# Substitutions in an antibody Fv against a DUF309 domain-containing protein

The starting design was an antibody Fv that sat with its VH domain over an acidic loop of the target, a DUF309 domain-containing protein, and its VL domain against the neighbouring helices.

Target sequence: MRSEQDLFHELSYYTLSHPDPSFIHQHIVDAFAAQRADGKTKRIALTFALVGLYLHLEKGYTGRRVQLAHMEMARKKRDWPAIELPDERGDVTVSDVLAAPPGAERDSMIDTWCASVWGAYKQSHAQIARLARDMLE

Starting design: VH: EVQLVQSGAEVKKPGASVKVSCKASGYDFTTSRMHWVRQAPGQGLEWIGYIYLYEGKTTYARKFQGRVTMTADTSTSTVYMELSSLRSEDTAVYYCARRGYSGGRNRFYWGQGTLVTVSS VL: DVQVTQSPSSLSASVGDRVTITCRSSQSYYPIIASLNLSWYLHKPGKAPQLLIYEASKRASGVPDRFSGSGSGTDFTLTISSLQPEDFATYYCQQYYLFRLTFGQGTKVEIK

Predicted starting complex, target first:
Amino acid sequence: MRSEQDLFHELSYYTLSHPDPSFIHQHIVDAFAAQRADGKTKRIALTFALVGLYLHLEKGYTGRRVQLAHMEMARKKRDWPAIELPDERGDVTVSDVLAAPPGAERDSMIDTWCASVWGAYKQSHAQIARLARDMLE
Amino acid sequence: EVQLVQSGAEVKKPGASVKVSCKASGYDFTTSRMHWVRQAPGQGLEWIGYIYLYEGKTTYARKFQGRVTMTADTSTSTVYMELSSLRSEDTAVYYCARRGYSGGRNRFYWGQGTLVTVSS
Amino acid sequence: DVQVTQSPSSLSASVGDRVTITCRSSQSYYPIIASLNLSWYLHKPGKAPQLLIYEASKRASGVPDRFSGSGSGTDFTLTISSLQPEDFATYYCQQYYLFRLTFGQGTKVEIK
Repeated sequence: MRSEQDLFHELSYYTLSHPDPSFIHQHIVDAFAAQRADGKTKRIALTFALVGLYLHLEKGYTGRRVQLAHMEMARKKRDWPAIELPDERGDVTVSDVLAAPPGAERDSMIDTWCASVWGAYKQSHAQIARLARDMLE
Repeated sequence: EVQLVQSGAEVKKPGASVKVSCKASGYDFTTSRMHWVRQAPGQGLEWIGYIYLYEGKTTYARKFQGRVTMTADTSTSTVYMELSSLRSEDTAVYYCARRGYSGGRNRFYWGQGTLVTVSS
Repeated sequence: DVQVTQSPSSLSASVGDRVTITCRSSQSYYPIIASLNLSWYLHKPGKAPQLLIYEASKRASGVPDRFSGSGSGTDFTLTISSLQPEDFATYYCQQYYLFRLTFGQGTKVEIK
């Protein structure tokens, strides 16, 4: 667990060390949060992570646009849903992302990581899509 | 409990094809890569490739490109590996294996193996 | 392609002996990533490989304390502190890298 957190910090340095209008950092935050969610994870944290993955992967949002969507959601205050945690969290991890060389290959692996985590939550896809529509339309 | 249960032993002639099955249970097999590995007598373990159903992707080791095809049947949670143009060198035990991430840990889960014998 | 090289190819030992097996990964571009994706397996004919060590040094659930892994960068070691009768088997290191599995050639541990 400490080693994955250390790797996440290294990947965060990579995504934040240069100007990035797309703000791909948002995607690694969402993937890591959703993949590592447990019984201590607050409902709002998991909900925002999964909505972020949904908006990016299914609606094509950039990380900046996801961030704006999260800000809009936060303004609306509500009881956030219970989301079932899958036993399996995807077969791609932050370790695999860092194994790719910096640049286009690593950025592509970030999307592969996001897709793996989102796929692990496929039982929640309809729930998250409905929530996103209700809150952002 | 995660289980990978493979089909039984096969005997084939050179030039034939073999199709080995691997039935998955205890997890959603569409969301992780299923790898295939073999071990010929007196040899080490050799990676063949993987299938990843969520994205509809297959990847094969260069040695097997053109002779191997991996498919799946989602209704039975079963992955298949077909190896064509068999030679005596393809005599081996064939394993399916998958990587899981659960409880903050990465590990591989293995099928019990399927002996394929290629003899004239 | 990533290659892993094991040493020795075989060894003879007695029950109670300390056994050491080494593995070198050709993956040197990101040494920390190599160690986090390096595993050790025990393999007996007719059975699936049994995971002993993952992430170079972490024992898998149910694996006895006599098994330990160490190393970093590209050089790794599996140690069996006091060999037991059930430990006579072939041992493999395995590197996982960008969705590819690479295995060492194996080390056969035989009874003396």

All structures and binding outcomes here were computed, not measured. Numbering is sequential along each chain, with no antibody scheme applied. Binder residues are marked VH or VL, and unmarked residues are the target's.

In the centre, VH R33, VH R98 and VH R99 formed salt bridges with D91, E88 and D96 respectively, while VH Y101 lay along the loop's backbone. To one side, VH D28 paired with K122. To the other, VL side chains covered a hydrophobic surface that included L7, V92, A99 and M109. Each variant was made from the incumbent, the best design up to that point.

## VH at the acidic loop

VH R33W replaced an arginine that held D91 through both a salt bridge and a backbone hydrogen bond. The binder carrying it was predicted to outperform the starting design, and it became the incumbent. The tryptophan kept the backbone bond and rested against D91, V92 and T112. Covering that partly nonpolar patch with a broad ring was probably worth more than the lost charge pair.

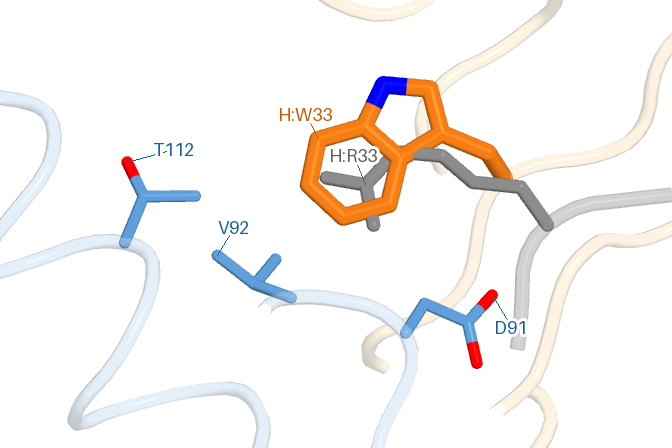
VH R33W is shown with the old side chain in gray, the new one in orange, and target residues D91, V92 and T112 in blue. Dashes in these pictures mark polar contacts in a single prediction; a bond that most other predictions lack is treated as absent in the text.

VH R99G removed the side chain that paired with D96 and hydrogen-bonded to the D91 backbone. It seemed to diminish predicted affinity greatly, and no reliable pose emerged. Losing both anchors is the likely cause, though glycine may also have loosened CDR-H3.

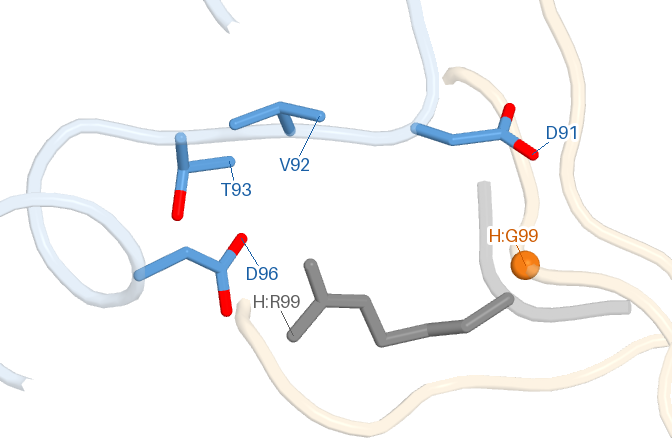
VH R99G is overlaid on the earlier pose, with target residues D91, V92, T93 and D96.

VH S32R put a long cation in place of a serine that only grazed D91. With this change, recognition of the target was expected to deteriorate sharply. The arginine formed a salt bridge with E88, but VH V2, VH Y27 and VH Y109 all lost their packing against that glutamate. It apparently intruded on a site that was already well filled.

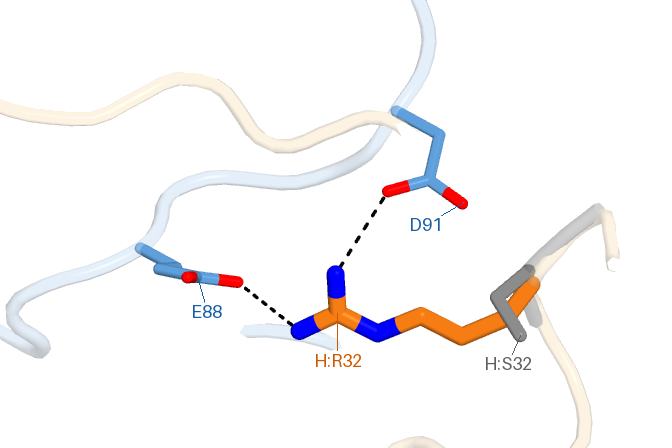
VH S32R is shown with target residues E88 and D91.

VH W33K exchanged the ring lying on D91, V92 and T112 for a flexible, charged chain. On this prediction, binding would be weaker. The lysine kept the backbone bond and restored a salt bridge with D91, but gave up the packing, which again suggested that surface coverage mattered more here than charge.

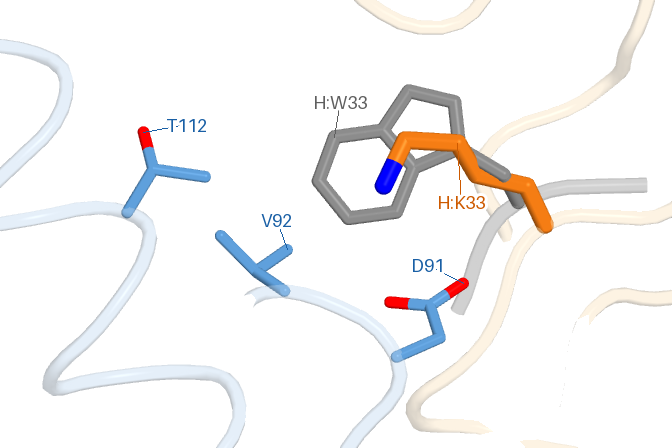
VH W33K is shown with target residues D91, V92 and T112.

VH R98N shortened and neutralised a residue that, in the incumbent, bridged both E88 and D91. For this variant, the computed strength of binding shrank drastically, and the Fv could not be placed with confidence. Asparagine presumably had neither the reach nor the charge to hold the two carboxylates.

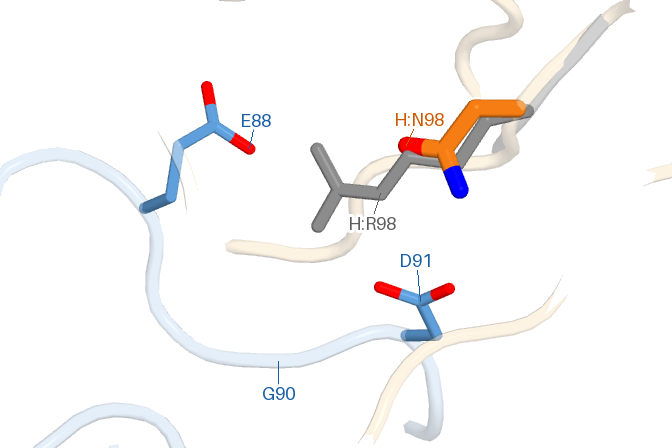
VH R98N is overlaid on the earlier pose, with target residues E88, G90 and D91.

VH G100K added a side chain where CDR-H3 skimmed past E88, G90 and D91. This binder was modelled to underperform the incumbent by a wide margin. The lysine paired with D87, but VH Y101 lost its main-chain hydrogen bond to G90 and VH Y109 lost its bond to E88. Glycine probably allowed a close fit between the loops that a new salt bridge could not replace.

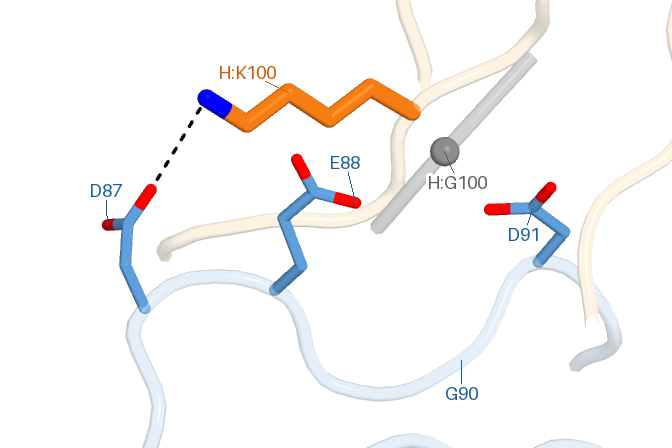
VH G100K is shown with target residues D87, E88, G90 and D91.

## CDR-H2 and CDR-H1

VH E55N removed a negative charge from a CDR-H2 position with no persistent target contact. It appeared to enhance predicted affinity and was carried forward with VH R33W. The asparagine made no lasting contact either. Elsewhere, VH S102 gained a hydrogen bond to E88 and VL I33 met L7, while VH Y54 left A115. Less repulsion from the acidic target is plausible, but no direct contact explains the gain.

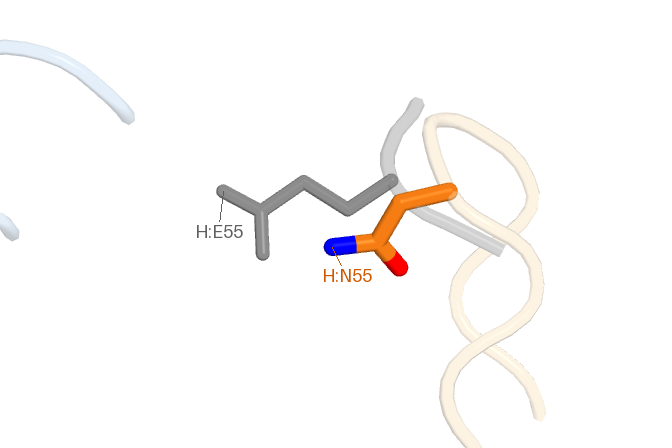
VH E55N is shown with no target residue close enough to draw.

VH S32N modestly enlarged the serine at the edge of D91. Recognition was predicted to deteriorate severely. The asparagine pressed against D91 and bonded to its backbone, but the hydrogen bonds from VH Y101 to G90 and from VH S102 to E88 disappeared. As with arginine, extra bulk here seemed to buy a local contact at its neighbours' expense.

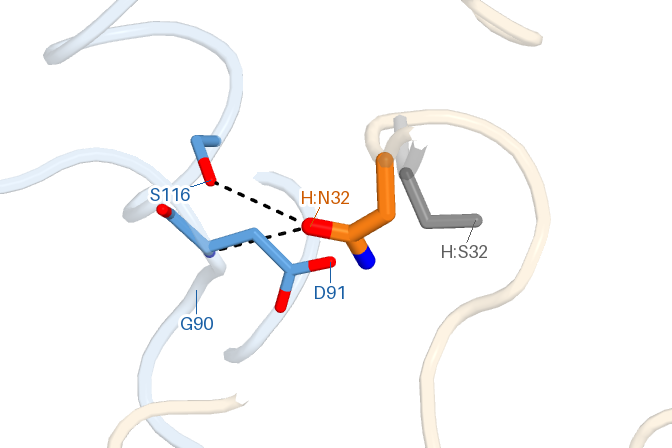
VH S32N is shown with target residues G90, D91 and S116.

VH D28K reversed the charge of a residue that lay on G119 and paired with K122. By the calculation, this would make binding weaker. The lysine still touched both residues but now brought a positive charge close to K122, so repulsion was the likely cost.

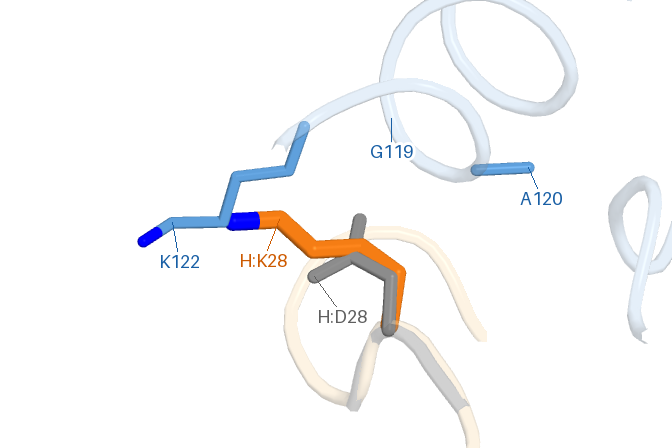
VH D28K is shown with target residues G119, A120 and K122.

## CDR-H3 and the VL side of the interface

VH S102R and VH G104T came together. The serine had hydrogen-bonded to E88 and the D87 backbone, while the glycine just brushed E4. For this pair, the modelled strength of binding fell steeply. The pose shifted, neither new residue held a steady contact, and VH Y101 lost a hydrogen bond to R36. The loop may have had no room for larger residues, although the two effects could not be separated.

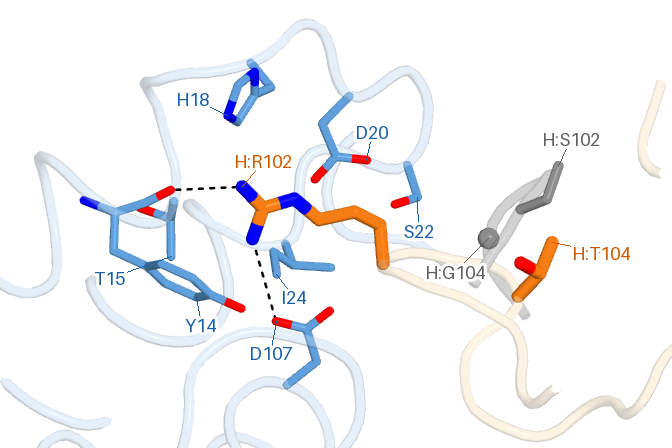
VH S102R and VH G104T are shown with the old binder laid onto the new pose, alongside target residues Y14, T15, H18, D20, S22, I24 and D107.

VL Y97E replaced a CDR-L3 tyrosine that leaned on A99 and bonded to its backbone. The resulting binder roughly matched the incumbent in predicted binding and was not kept. The glutamate hardly reached A99, but VL Y30 moved against that alanine. Either this compensated or the original contacts contributed little.

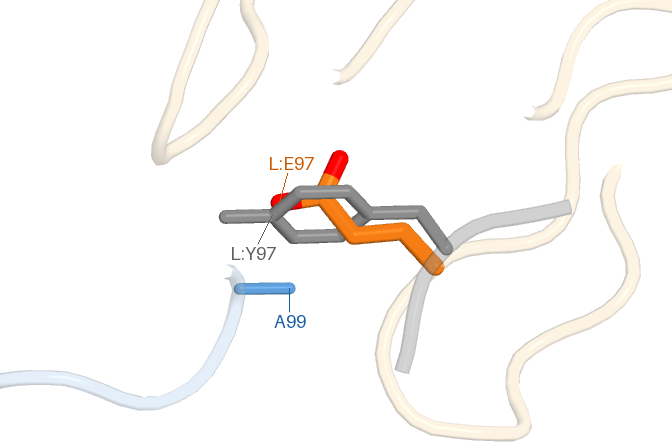
VL Y97E is shown with target residue A99.

VH S32K was combined with VL L36Q, changing the serine beside D91 and a leucine resting on S3 and L7. Together they seemed to diminish computed affinity greatly, leaving no trustworthy pose. The earlier variants at VH S32 made the lysine a suspect, but a polar glutamine facing L7 may also have hurt.

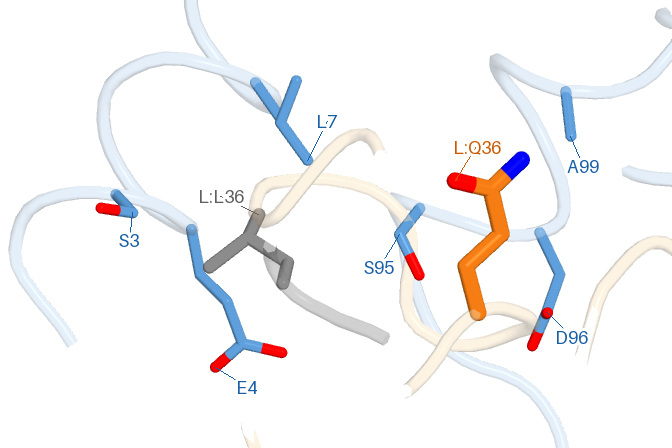
VL L36Q is overlaid on the earlier pose, with target residues S3, E4, L7, S95, D96 and A99.

VH G100D and VL Y97W altered the glycine next to E88, G90 and D91 and the tyrosine on A99. With both made, recognition was expected to deteriorate badly, and the binding geometry was uncertain. An aspartate there would plausibly both crowd and repel the acidic loop. The tryptophan's own effect remained unknown.

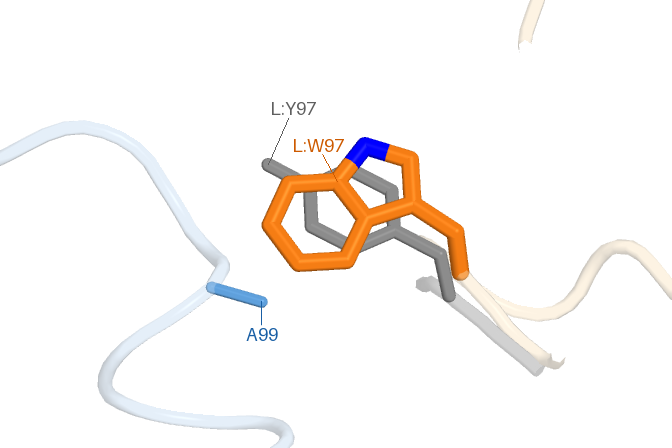
VL Y97W is overlaid on the earlier pose, with target residue A99.

VH W33R and VH S102Q replaced the ring covering D91, V92 and T112 and the serine bonded to D87 and E88. On this prediction, the pair would make binding much weaker. The arginine regained its D91 salt bridge without the ring's packing, and the glutamine made only glancing contact with D87 and E88. Arginine had already ranked below tryptophan here, and losing the serine's bonds probably added to the cost.

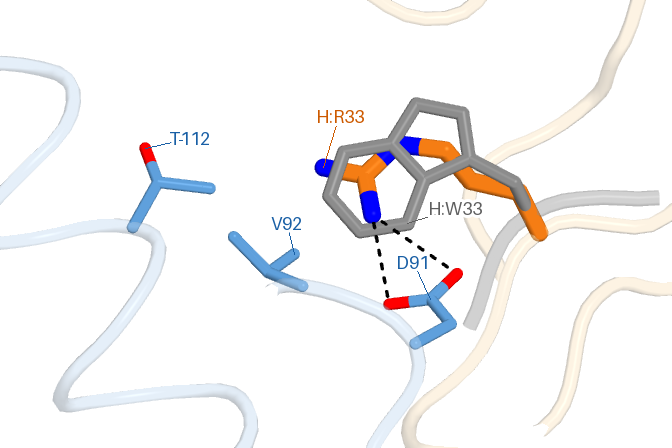
VH W33R is shown with target residues D91, V92 and T112.

## VL at the target's N-terminal helix

VL Y30H and VL K58F changed a tyrosine lying against L7 and a lysine that scarcely reached M1. For this variant, the predicted strength of binding grew, and both substitutions were kept. The histidine hydrogen-bonded to E10, while the phenylalanine had no stable partner on the target. Nearby, VL L36 settled against E4, although VL E55 also drew close to that like charge. The E10 bond is the most obvious explanation, but neither substitution was tested alone.

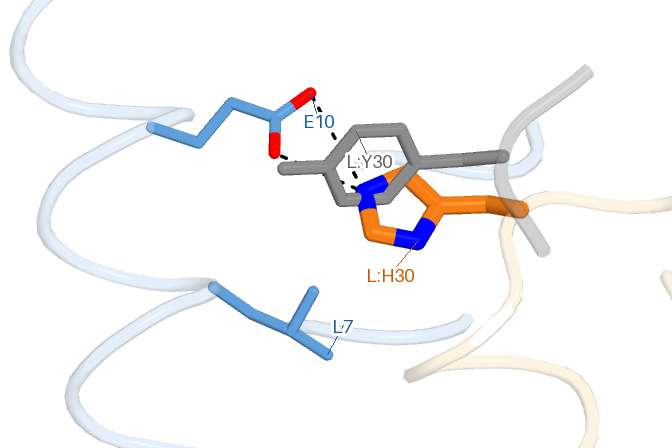
VL Y30H is shown with target residues L7 and E10.

## The interface as a whole

The best design overall carried VH R33W, VH E55N, VL Y30H and VL K58F. It had a confidently modelled interface and was predicted to bind far better than the start.

Final design: VH: EVQLVQSGAEVKKPGASVKVSCKASGYDFTTSWMHWVRQAPGQGLEWIGYIYLYNGKTTYARKFQGRVTMTADTSTSTVYMELSSLRSEDTAVYYCARRGYSGGRNRFYWGQGTLVTVSS VL: DVQVTQSPSSLSASVGDRVTITCRSSQSYHPIIASLNLSWYLHKPGKAPQLLIYEASFRASGVPDRFSGSGSGTDFTLTISSLQPEDFATYYCQQYYLFRLTFGQGTKVEIK

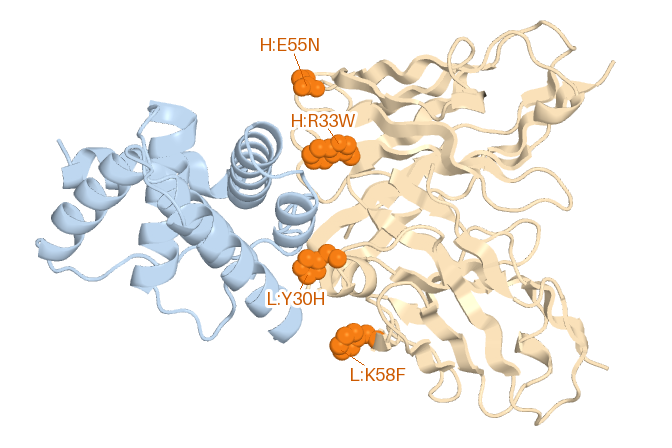
The final complex is shown with the target in pale blue, the binder in pale orange, and side chains that differ from the start as orange spheres.

The predictions favor a binder that grips the target's acidic stretch with arginines at VH 98 and VH 99, facing E88, D91 and D96, and covers V92 and T112 with a large aromatic at VH 33. They also favor small residues around those anchors: serine at VH 32, glycine at VH 100 and probably serine at VH 102, which was changed only in pairs. VH Y101 lay at the heart of the modelled interface, but was never varied.

Toward the rim, the predictions prefer aspartate to lysine at VH 28, although its K122 salt bridge was absent from the final model, and asparagine to glutamate at VH 55. The favored VL surface keeps hydrophobic side chains over L7, V92 and A99, possibly helped by a hydrogen-bonding partner for E10 at VL 30, while VL 97 tolerates glutamate.

The main things to avoid are stripping out the two CDR-H3 arginine anchors, adding bulk where the loops meet closely, and placing a cation beside K122. Adding positive charge simply because the target is acidic is also disfavored: basic residues at VH 32, VH 33 and VH 100 could all form salt bridges, yet ranked below the neutral residues kept there.